Interviewer: A phenylalanine on a target helix presses its aromatic ring against the binder. What is the target, and what are we putting against it?

Designer: The target is restriction endonuclease subunit S from Bacteroidales, the subunit that recognizes DNA sequence in type I restriction enzymes. The binder is a nanobody. Every structure and every binding effect we discuss is computed; none has been measured. Numbering simply runs along each chain.

Interviewer: Here are the two sequences at the outset.

Target: RINPDFTPCDNGHSEKFPYEIPKTWIWCGHNSILDISGGAQPAKSYFETQPKPNYIRLYQIRDYGESPIPVYIPINLASKQTEKGDILLARYGGSLGKVFHAEQGAYNVAMAKIIFKFENLIYKEFAYYYYLSDLYQGRLKEISRTAQAGFNSTDFNDMYFPLPPLAEQQRIVQKIDKLFFVLDNIQNALEV

Starting nanobody: QVQLVESGGGSVQAGGSLRLSCAASGSAPSPHGRGWYRQAPGKQRELVAAISYTGFPYYADFVKGRFTISRDNAKNTVYLQMNSLKPEDTAVYYCKAGNPGYSPGTGSDRYWGQGTQVTVSS

Modelled complex:
């Protein structure tokens, strides 16, 4: 159930919010509509390098980069899992700021899965682009300078999420996708 | 190491069809954006079609109506169905993917396949 007038959200008429937004949009506190869930892994004695019955792939940040090294763990020990298309955030270290489209599998402590608190409120790809935006990245830089050990859920208490109506979120994502394709085409033409 | 493998190129007569495939290595996550570029001898590499993670397609103006891009995220594969081919479509077709998990605009994480030749004879 969505309540557009709930206390942690506002129409963006306060200086505490990053910028003014359209009247049909709402500024929400991040944690009022979203949460994060850090990963886990069992003891390394359970790690296998090959697929095996009743095992699930354990993803590390490296697996979402250029040189994945697959690791598999018993599925009954995989307490933290993603479905394909879930959003993962790098939690600490040199990977801070990276945002991933997850695969189906377990994920380790270096990443946090995004939890959507309400059905039909946030289009997942709109949230993906939010975590790529300066709204998240800028605050993340401030947090990482003081925290050193990474982030947890309470570090997101002061972050704001701009919330358009669901249909508008989908239109925005399509416009962003188109703009990236146009820019990529121009960039390739200039690199000659 | 993420690898892109193109297939489906070849020679056809004008008016014919080809279907290109681009598979990413089986251990790699699905790349965010995928696209097809082409390069004819002496010409710049140009975008033909691209498709977003959610399946939103984009086509260069010269392609509209003739080519269709699609993706199968379960197989980590992108397809380009090319119909009504013209001799002007003769080129090496390259698959391109962005690296998952990177911030926007990091161009250095682009991956290209080795290319597949498409030849359309009149």
């Amino acid at each position: 159930r969505i309540n557009p007038d709930f206390t942690p959200c506002d129409n963006g008429h306060s200086e505490k919010f990053p910028y003014e937004i359209p009247k049909t949009w709402i500024w929400c506190g991040h944690n009022s509509i979203l949460d994060i869930s850090g990963g886990a892994q069992p003891a390394k004695s359970y790690f296998e390098t090959q697929p095996k019955p009743n095992y699930i792939r354990l993803y590390q940040i490296r697996d979402y980069g250029e040189s994945p090294i697959p690791v598999y763990i018993p599925i009954n020990l995989a307490s933290k899992q993603t479905e394909k298309g879930d959003i993962l955030l790098a939690r600490y270290g040199g990977s801070l700021g990276k945002v991933f489209h997850a695969e189906q599998g377990a994920y380790n402590v270096a990443m946090a899965k995004i939890i959507f608190k309400f059905e039909n409120l946030i289009y997942k790809e709109f949230a993906y682009y939010y975590y790529l935006s300066d709204l998240y990245q800028g605050r993340l830089k401030e947090i990482s300078r003081t925290a050193q050990a990474g982030f947890n859920s309470t570090d997101f208490n002061d972050m704001y999420f701009p919330l358009p109506p669901l249909a508008e979120q989908q239109r925005i994502v399509q416009k962003i996708d188109k703009l990236f394709f146009v820019l990529d085409n121009i960039q390739n033409a200039l690199e000659v | 190491q993420v690898q892109l493998v193109e297939s489906g190129g070849g020679s056809v007569q004008a008016g014919g069809s080809l279907r290109l495939s681009c598979a990413a290595s089986g251990s790699a996550p699905s790349p965010h954006g995928r696209g097809w570029y082409r390069q004819a001898p002496g010409k710049q590499r140009e975008l033909v079609a691209a498709i977003s993670y959610t399946g939103f397609p984009y086509y260069a103006d010269f392609v509209k109506g003739r080519f269709t891009i699609s993706r199968d995220n379960a197989k980590n594969t992108v397809y380009l169905q090319m119909n009504s081919l013209k001799p002007e479509d003769t080129a090496v077709y390259y698959c391109k993917a962005g690296n998952p998990g990177y911030s926007p605009g990091t161009g250095s994480d682009r991956y290209w396949g080795q290319g597949t030749q498409v030849t359309v004879s009149s």

Designer: The phenylalanine is target F181. In the starting model, binder A50, S52 and Y58, all in CDR2, pack on it. Nearby, target K178 is positively charged, while target E66 and D184 are negatively charged.

Interviewer: Take S52->N + K96->R + Y111->K. The first is in CDR2, the others in CDR3. How does that design fare?

Designer: Predicted binding is much weaker, so the starting design remains the running best. N52 keeps S52's hydrogen bond to target D177 and its packing on D177 and F181. K96 gives up a salt bridge with target D184, and R96 hydrogen-bonds to target N188 instead. Y111 packs on target E66, but K111 has no steady contact. The lost charge pair at D184 may contribute, though three mutations arrive together and none can be singled out.

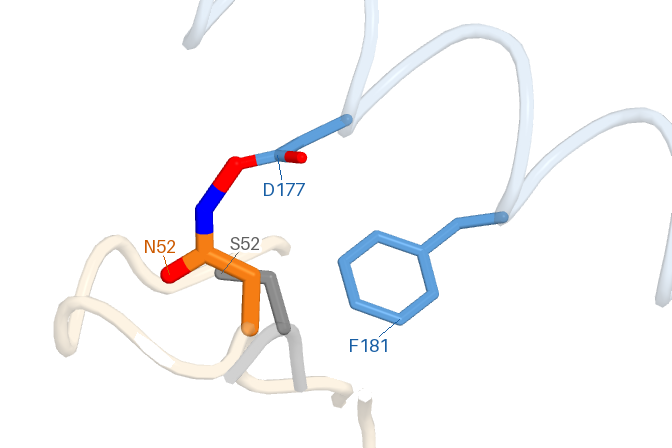
S52->N with target D177 and F181; the old side chain is gray, the new one orange and the target's residues blue. In every panel, a dashed line is a polar contact in that particular model; the text follows the consensus of the predictions, so the two can differ.

Interviewer: Next, G33->I in CDR1 with Y102->D + S103->T in CDR3?

Designer: This one is predicted to improve binding, and all three mutations carry forward into the new running best. Neither G33 nor I33 steadily touches the target. Y102 only grazes target K98, V99 and L132, and D102 only grazes target Y128. The clearer change is at 103, where serine has slight contact but threonine packs on target L132. Threonine's extra methyl group plausibly suits that nonpolar neighbor. The pose also shifts, however, so the gain can't be assigned to one mutation.

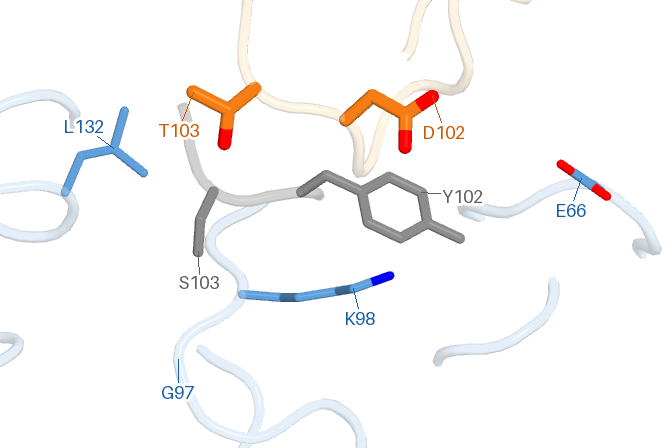
Y102->D and S103->T with target E66, G97, K98 and L132.

Interviewer: Now Y53->L in CDR2, plus G105->A + T106->I in CDR3.

Designer: A predicted loss; the running best stands. Y53 packs on target G85 and H101, while L53 reaches only H101. A105 keeps the backbone hydrogen bond to target D184 and adds packing on L183 and D184. I106 packs on target F180, where T106 has only faint contact with D184 and Q187. Since CDR3 gains nonpolar contact, the loss of tyrosine's broad ring at 53 is one possible reason, but the design doesn't isolate it.

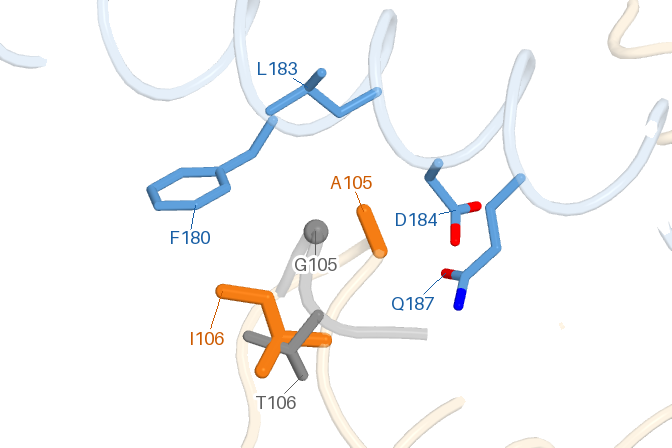
G105->A and T106->I with target F180, L183, D184 and Q187.

Interviewer: What about Y53->K, with G101->F + D109->W in CDR3?

Designer: Binding is predicted to be impaired badly, and the running best is unchanged. K53 keeps H101 but loses G85. G101 shares a backbone-to-backbone hydrogen bond with target Y64; F101 packs on target F180 and L183 instead. W109 packs on target G65 and E66, removing an aspartate that sits near the like-charged D184. The pose shifts, and binder S52 loses its hydrogen bond to D177. Large rings replacing small residues in CDR3 may force that rearrangement.

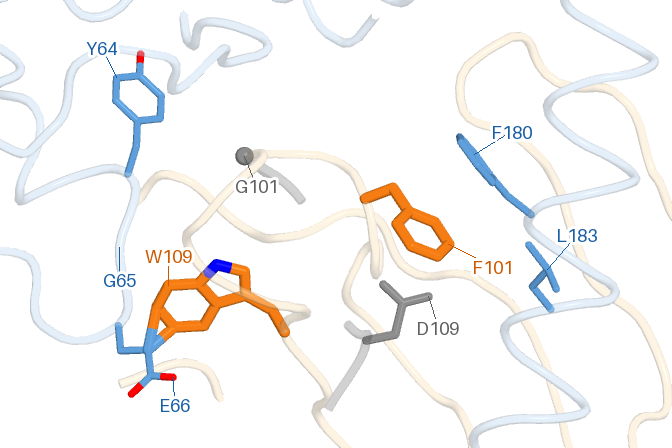
G101->F and D109->W with target Y64, G65, E66, F180 and L183, the old binder laid onto the new pose.

Interviewer: And I51->Y + Y53->R, both in CDR2?

Designer: Predicted binding is weaker, and neither mutation is kept. At 51, isoleucine and tyrosine alike have only marginal contact with F181. R53 forms a salt bridge with target D184 but abandons G85 and H101. As the pose shifts, A28 loses its backbone hydrogen bond to target R57, and P29 loses packing on target Y59 and Y64. One new charge pair probably doesn't repay those losses.

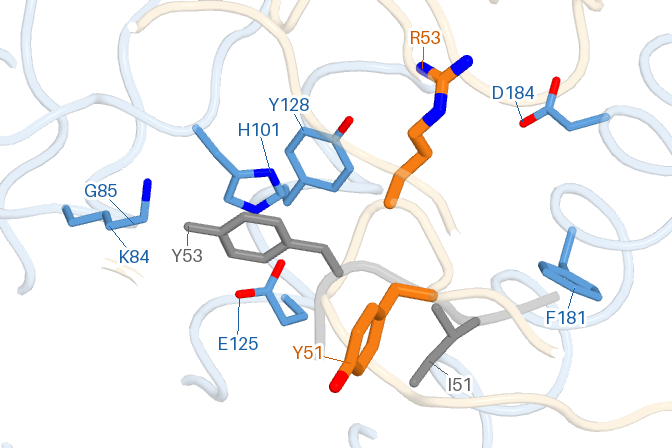
Y53->R and I51->Y with target K84, G85, H101, E125, Y128, F181 and D184.

Interviewer: Consider F56->M in CDR2 with D109->A + Y111->F in CDR3.

Designer: That design is predicted to bind less well than the running best, which stays put. M56 keeps F56's packing on target Q174 and adds K178. A109 removes the like charge near D184 and makes only slight contact with E66, while position 111 has marginal contact with E66 before and after. Elsewhere, binder R34 gains a salt bridge with D184, but R110 loses both its packing on E66 and its salt bridge there. That broken pairing of opposite charges is a reasonable suspect.

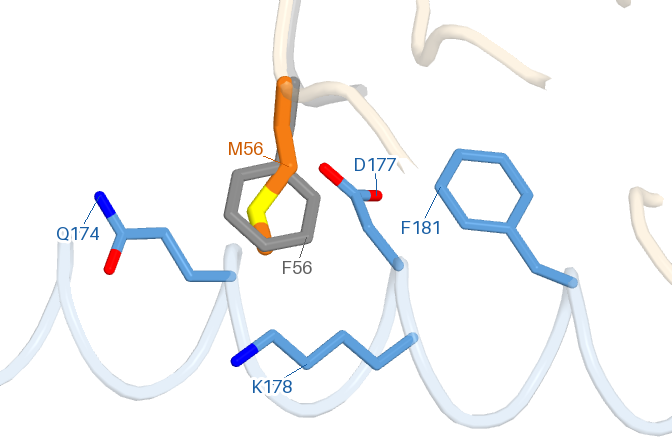
F56->M with target Q174, D177, K178 and F181.

Interviewer: Staying in CDR3: N99->D + G105->Y + Y111->L?

Designer: Again a predicted loss, with nothing carried forward. N99 packs on target G65 and E66, whereas D99 only skims Y64 and E66. G105's backbone hydrogen bond to D184 disappears, and Y105 finds no steady contact; nor does L111. The G101 bond to Y64 and the R110 salt bridge with E66 also go. Placing a negative aspartate beside negative E66 may unsettle this stretch.

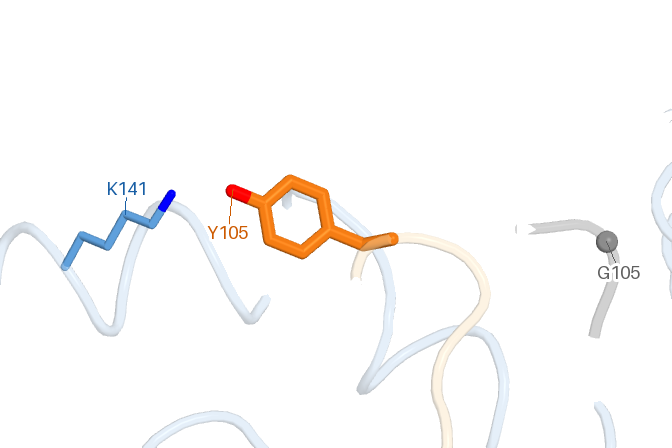
G105->Y with target K141, the old binder laid onto the new pose.

Interviewer: Then P29->S in CDR1 with Y58->D in CDR2?

Designer: Predicted binding is stronger, and both mutations join the running best. P29 packs on target Y59, D63, Y64 and E103, while S29 hardly meets P68. On the other side, Y58 packs on F181; D58 keeps that contact, adds packing on target K178 and forms a salt bridge with it. In CDR1, A28 gains packing on target P70, and S30 gains a hydrogen bond to E103 and packing on it. The opposite charges of D58 and K178 offer a plausible reason, though the two mutations aren't tested apart.

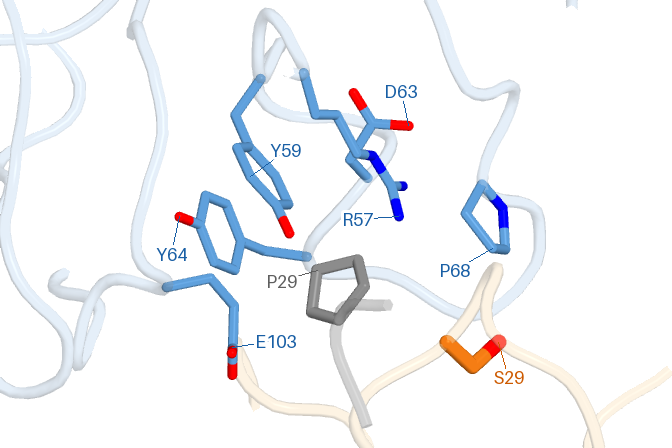
P29->S with target R57, Y59, D63, Y64, P68 and E103.

Interviewer: Now three in CDR3: G98->T + P104->L + T106->S.

Designer: The prediction is weaker binding, so the running best holds. Position 98 has no steady contact either way. L104 still packs on target F180, as P104 does, and S106 trades a faint touch on D184 for one on Q187. S29 gains a hydrogen bond to the backbone of target D63, but A28 loses R57 and P70, and S30 loses its packing on E103. The contacts at the mutated positions don't explain the result; the loosened CDR1 may matter.

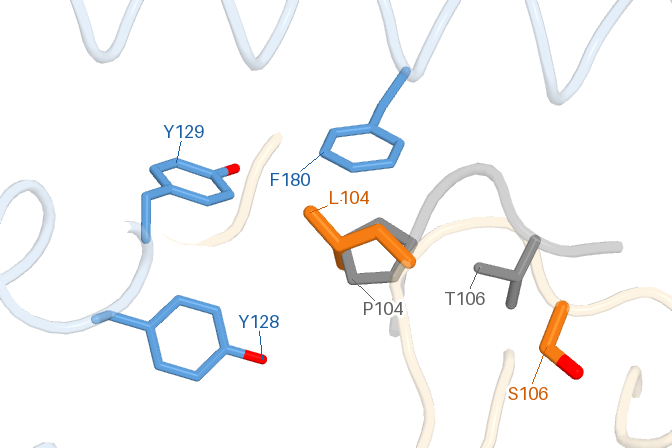
P104->L and T106->S with target Y128, Y129 and F180.

Interviewer: How about A50->D + D58->N in CDR2 with G101->P in CDR3?

Designer: There is a large predicted loss, and all three are dropped. D50 still packs on F181. N58 still packs on K178 and F181 but has no salt bridge. P101 packs on D184 and loses the backbone bond to Y64. With the pose shifted, S52 and F56 both lose F181. Asparagine's lack of charge, which leaves K178 without its partner, may be part of the cause.

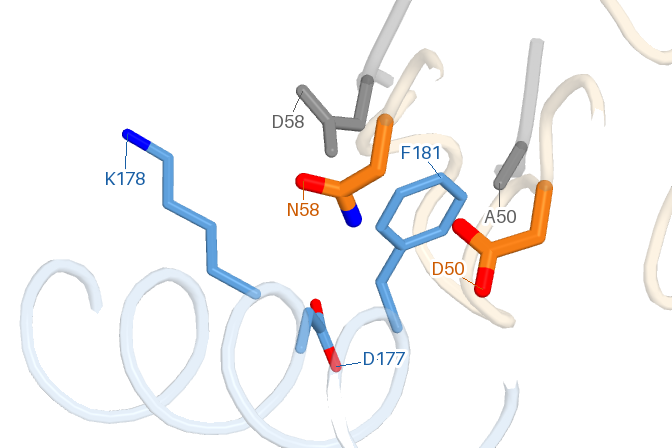
D58->N and A50->D with target D177, K178 and F181.

Interviewer: I51->F + F56->Y in CDR2, plus Y111->R in CDR3?

Designer: It is predicted to impair binding, leaving the running best as it is. Before the change, F56 packs on target Q174, D177, K178 and F181; Y56 just brushes Q174 and D177. F51 and R111 have no steady contacts. The pose moves, Y53 picks up F180, and S30 loses E103. Weaker cover over K178 and F181 at position 56 fits the outcome, without proving the cause.

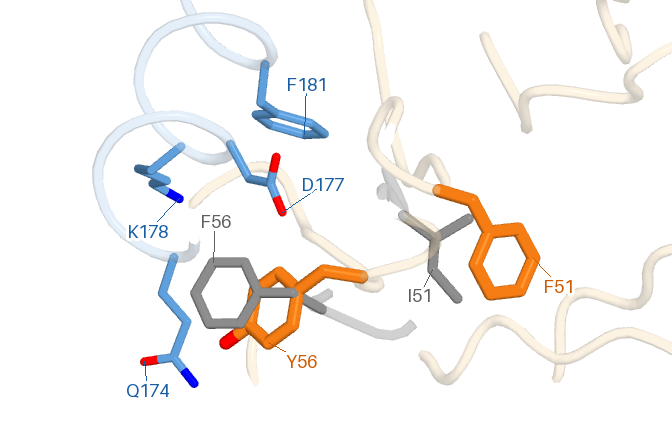
F56->Y and I51->F with target Q174, D177, K178 and F181.

Interviewer: And F56->T in CDR2 with P104->L in CDR3?

Designer: Predicted binding drops here too, and neither mutation is retained. T56 hydrogen-bonds to D177 and packs on it, but misses Q174, K178 and F181. L104 keeps F180 and adds target L132. Binder V2 gains contacts with E66 and P68, while S30 loses E103. Threonine is probably too small to replace phenylalanine's broad nonpolar surface.

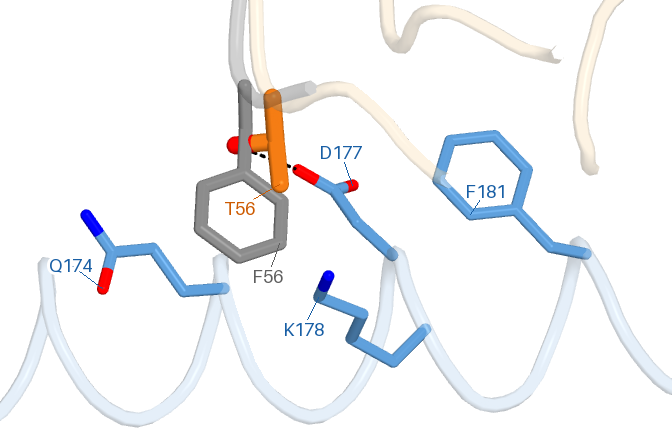
F56->T with target Q174, D177, K178 and F181.

Interviewer: Try T54->I in CDR2 with G101->L + Y111->E in CDR3.

Designer: The model favors the running best; this design is weaker. I54 packs on target E125 just as T54 does. L101 packs on F180 but forfeits the backbone bond to Y64. E111 sits close to E66, and two negative charges there are likely unfavorable. The pose shifts as well, with A28 losing R57 and P70.

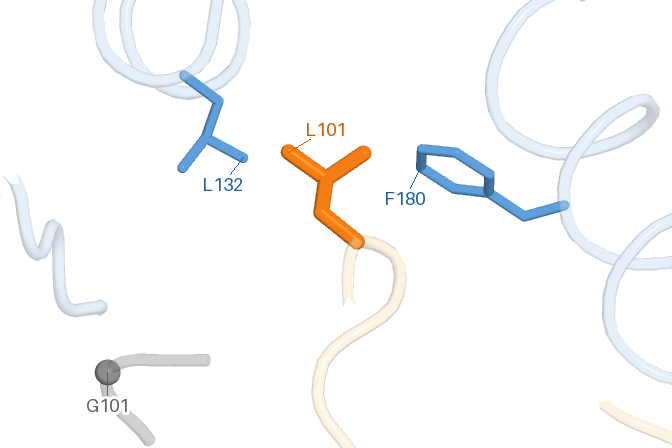
G101->L with target L132 and F180, the old binder laid onto the new pose.

Interviewer: What do N99->K + P104->L do, both in CDR3?

Designer: They give a predicted loss, and the running best survives. K99 keeps packing on E66 and adds a salt bridge; L104 packs on target Y129, L132 and F180, where P104 has only F180. K96 also gains a salt bridge with D184, although G105's backbone bond to D184 is lost in the shifted pose. On paper those contacts look richer, so they don't explain the ranking.

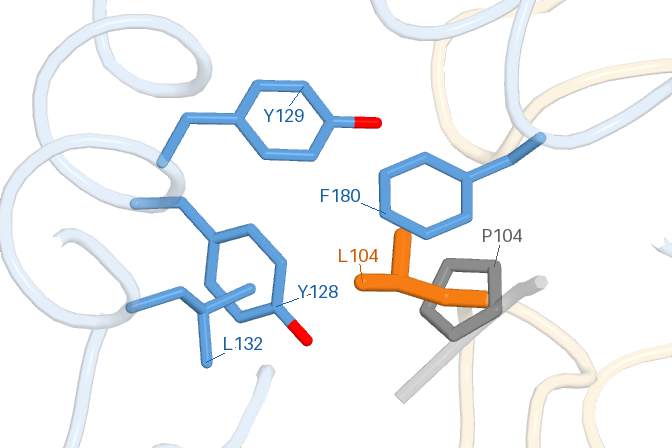
P104->L with target Y128, Y129, L132 and F180.

Interviewer: And S30->N in CDR1 with G107->L in CDR3?

Designer: Predicted binding is essentially unchanged, so the running best isn't replaced. N30 keeps packing on E103 but loses S30's hydrogen bond. L107 packs on target Q187, which G107 barely meets. R45 gains a salt bridge with target E191, and K96 gains one with D184. Gains and losses may simply offset.

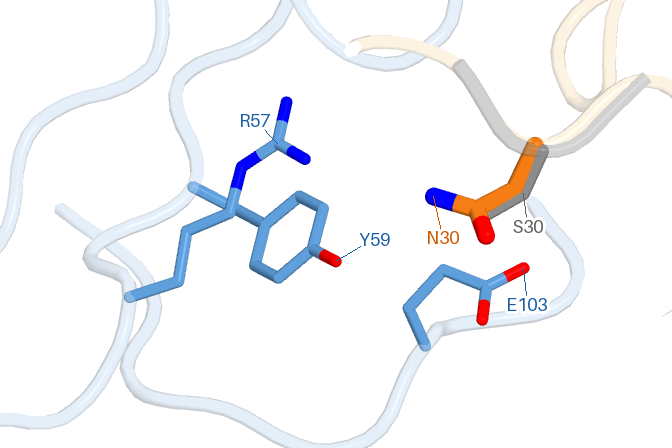
S30->N with target R57, Y59 and E103.

Interviewer: So which design finishes on top?

Designer: The one carrying P29->S, G33->I, Y58->D, Y102->D and S103->T. Its predicted binding is far stronger than the start's, and its interface is modelled with confidence.

Final nanobody: QVQLVESGGGSVQAGGSLRLSCAASGSASSPHIRGWYRQAPGKQRELVAAISYTGFPDYADFVKGRFTISRDNAKNTVYLQMNSLKPEDTAVYYCKAGNPGDTPGTGSDRYWGQGTQVTVSS

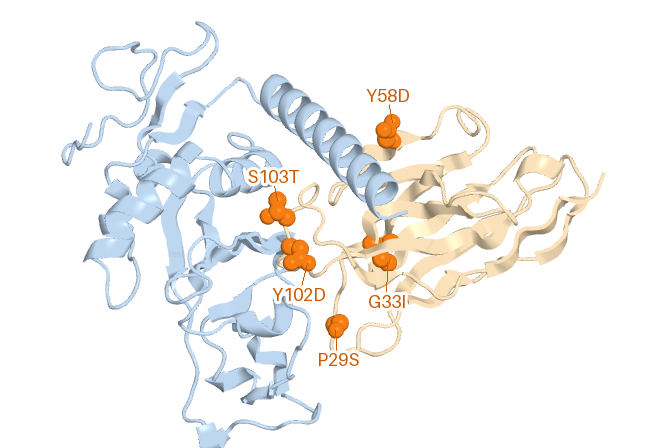
The whole final complex, target pale blue and binder pale orange, with the side chains that differ from the start as orange spheres.

Interviewer: What does this target want from a binder?

Designer: The predictions favor a broad aromatic at 56, over Q174, D177, K178 and F181: methionine, tyrosine and threonine all appear in weaker designs. They favor tyrosine at 53, against G85 and H101, over leucine, lysine or arginine. An acid at 58 suits K178, S52 serves D177, and T103 gives L132 a small nonpolar contact.

Interviewer: And around the acidic patches?

Designer: R110 pairs with E66, so keep that positive charge and avoid adding acids nearby. N99 does better than either aspartate or lysine, so charge alone doesn't settle that position. Keep G101 small: phenylalanine, proline and leucine each lose its backbone bond to Y64. G105 also offers a backbone bond, to D184, and P104 outranks leucine in every design that tries it. S30 reaches E103, but asparagine there comes out about even. Most of these mutations travel in company, so treat each lesson as a predicted preference, not an isolated effect.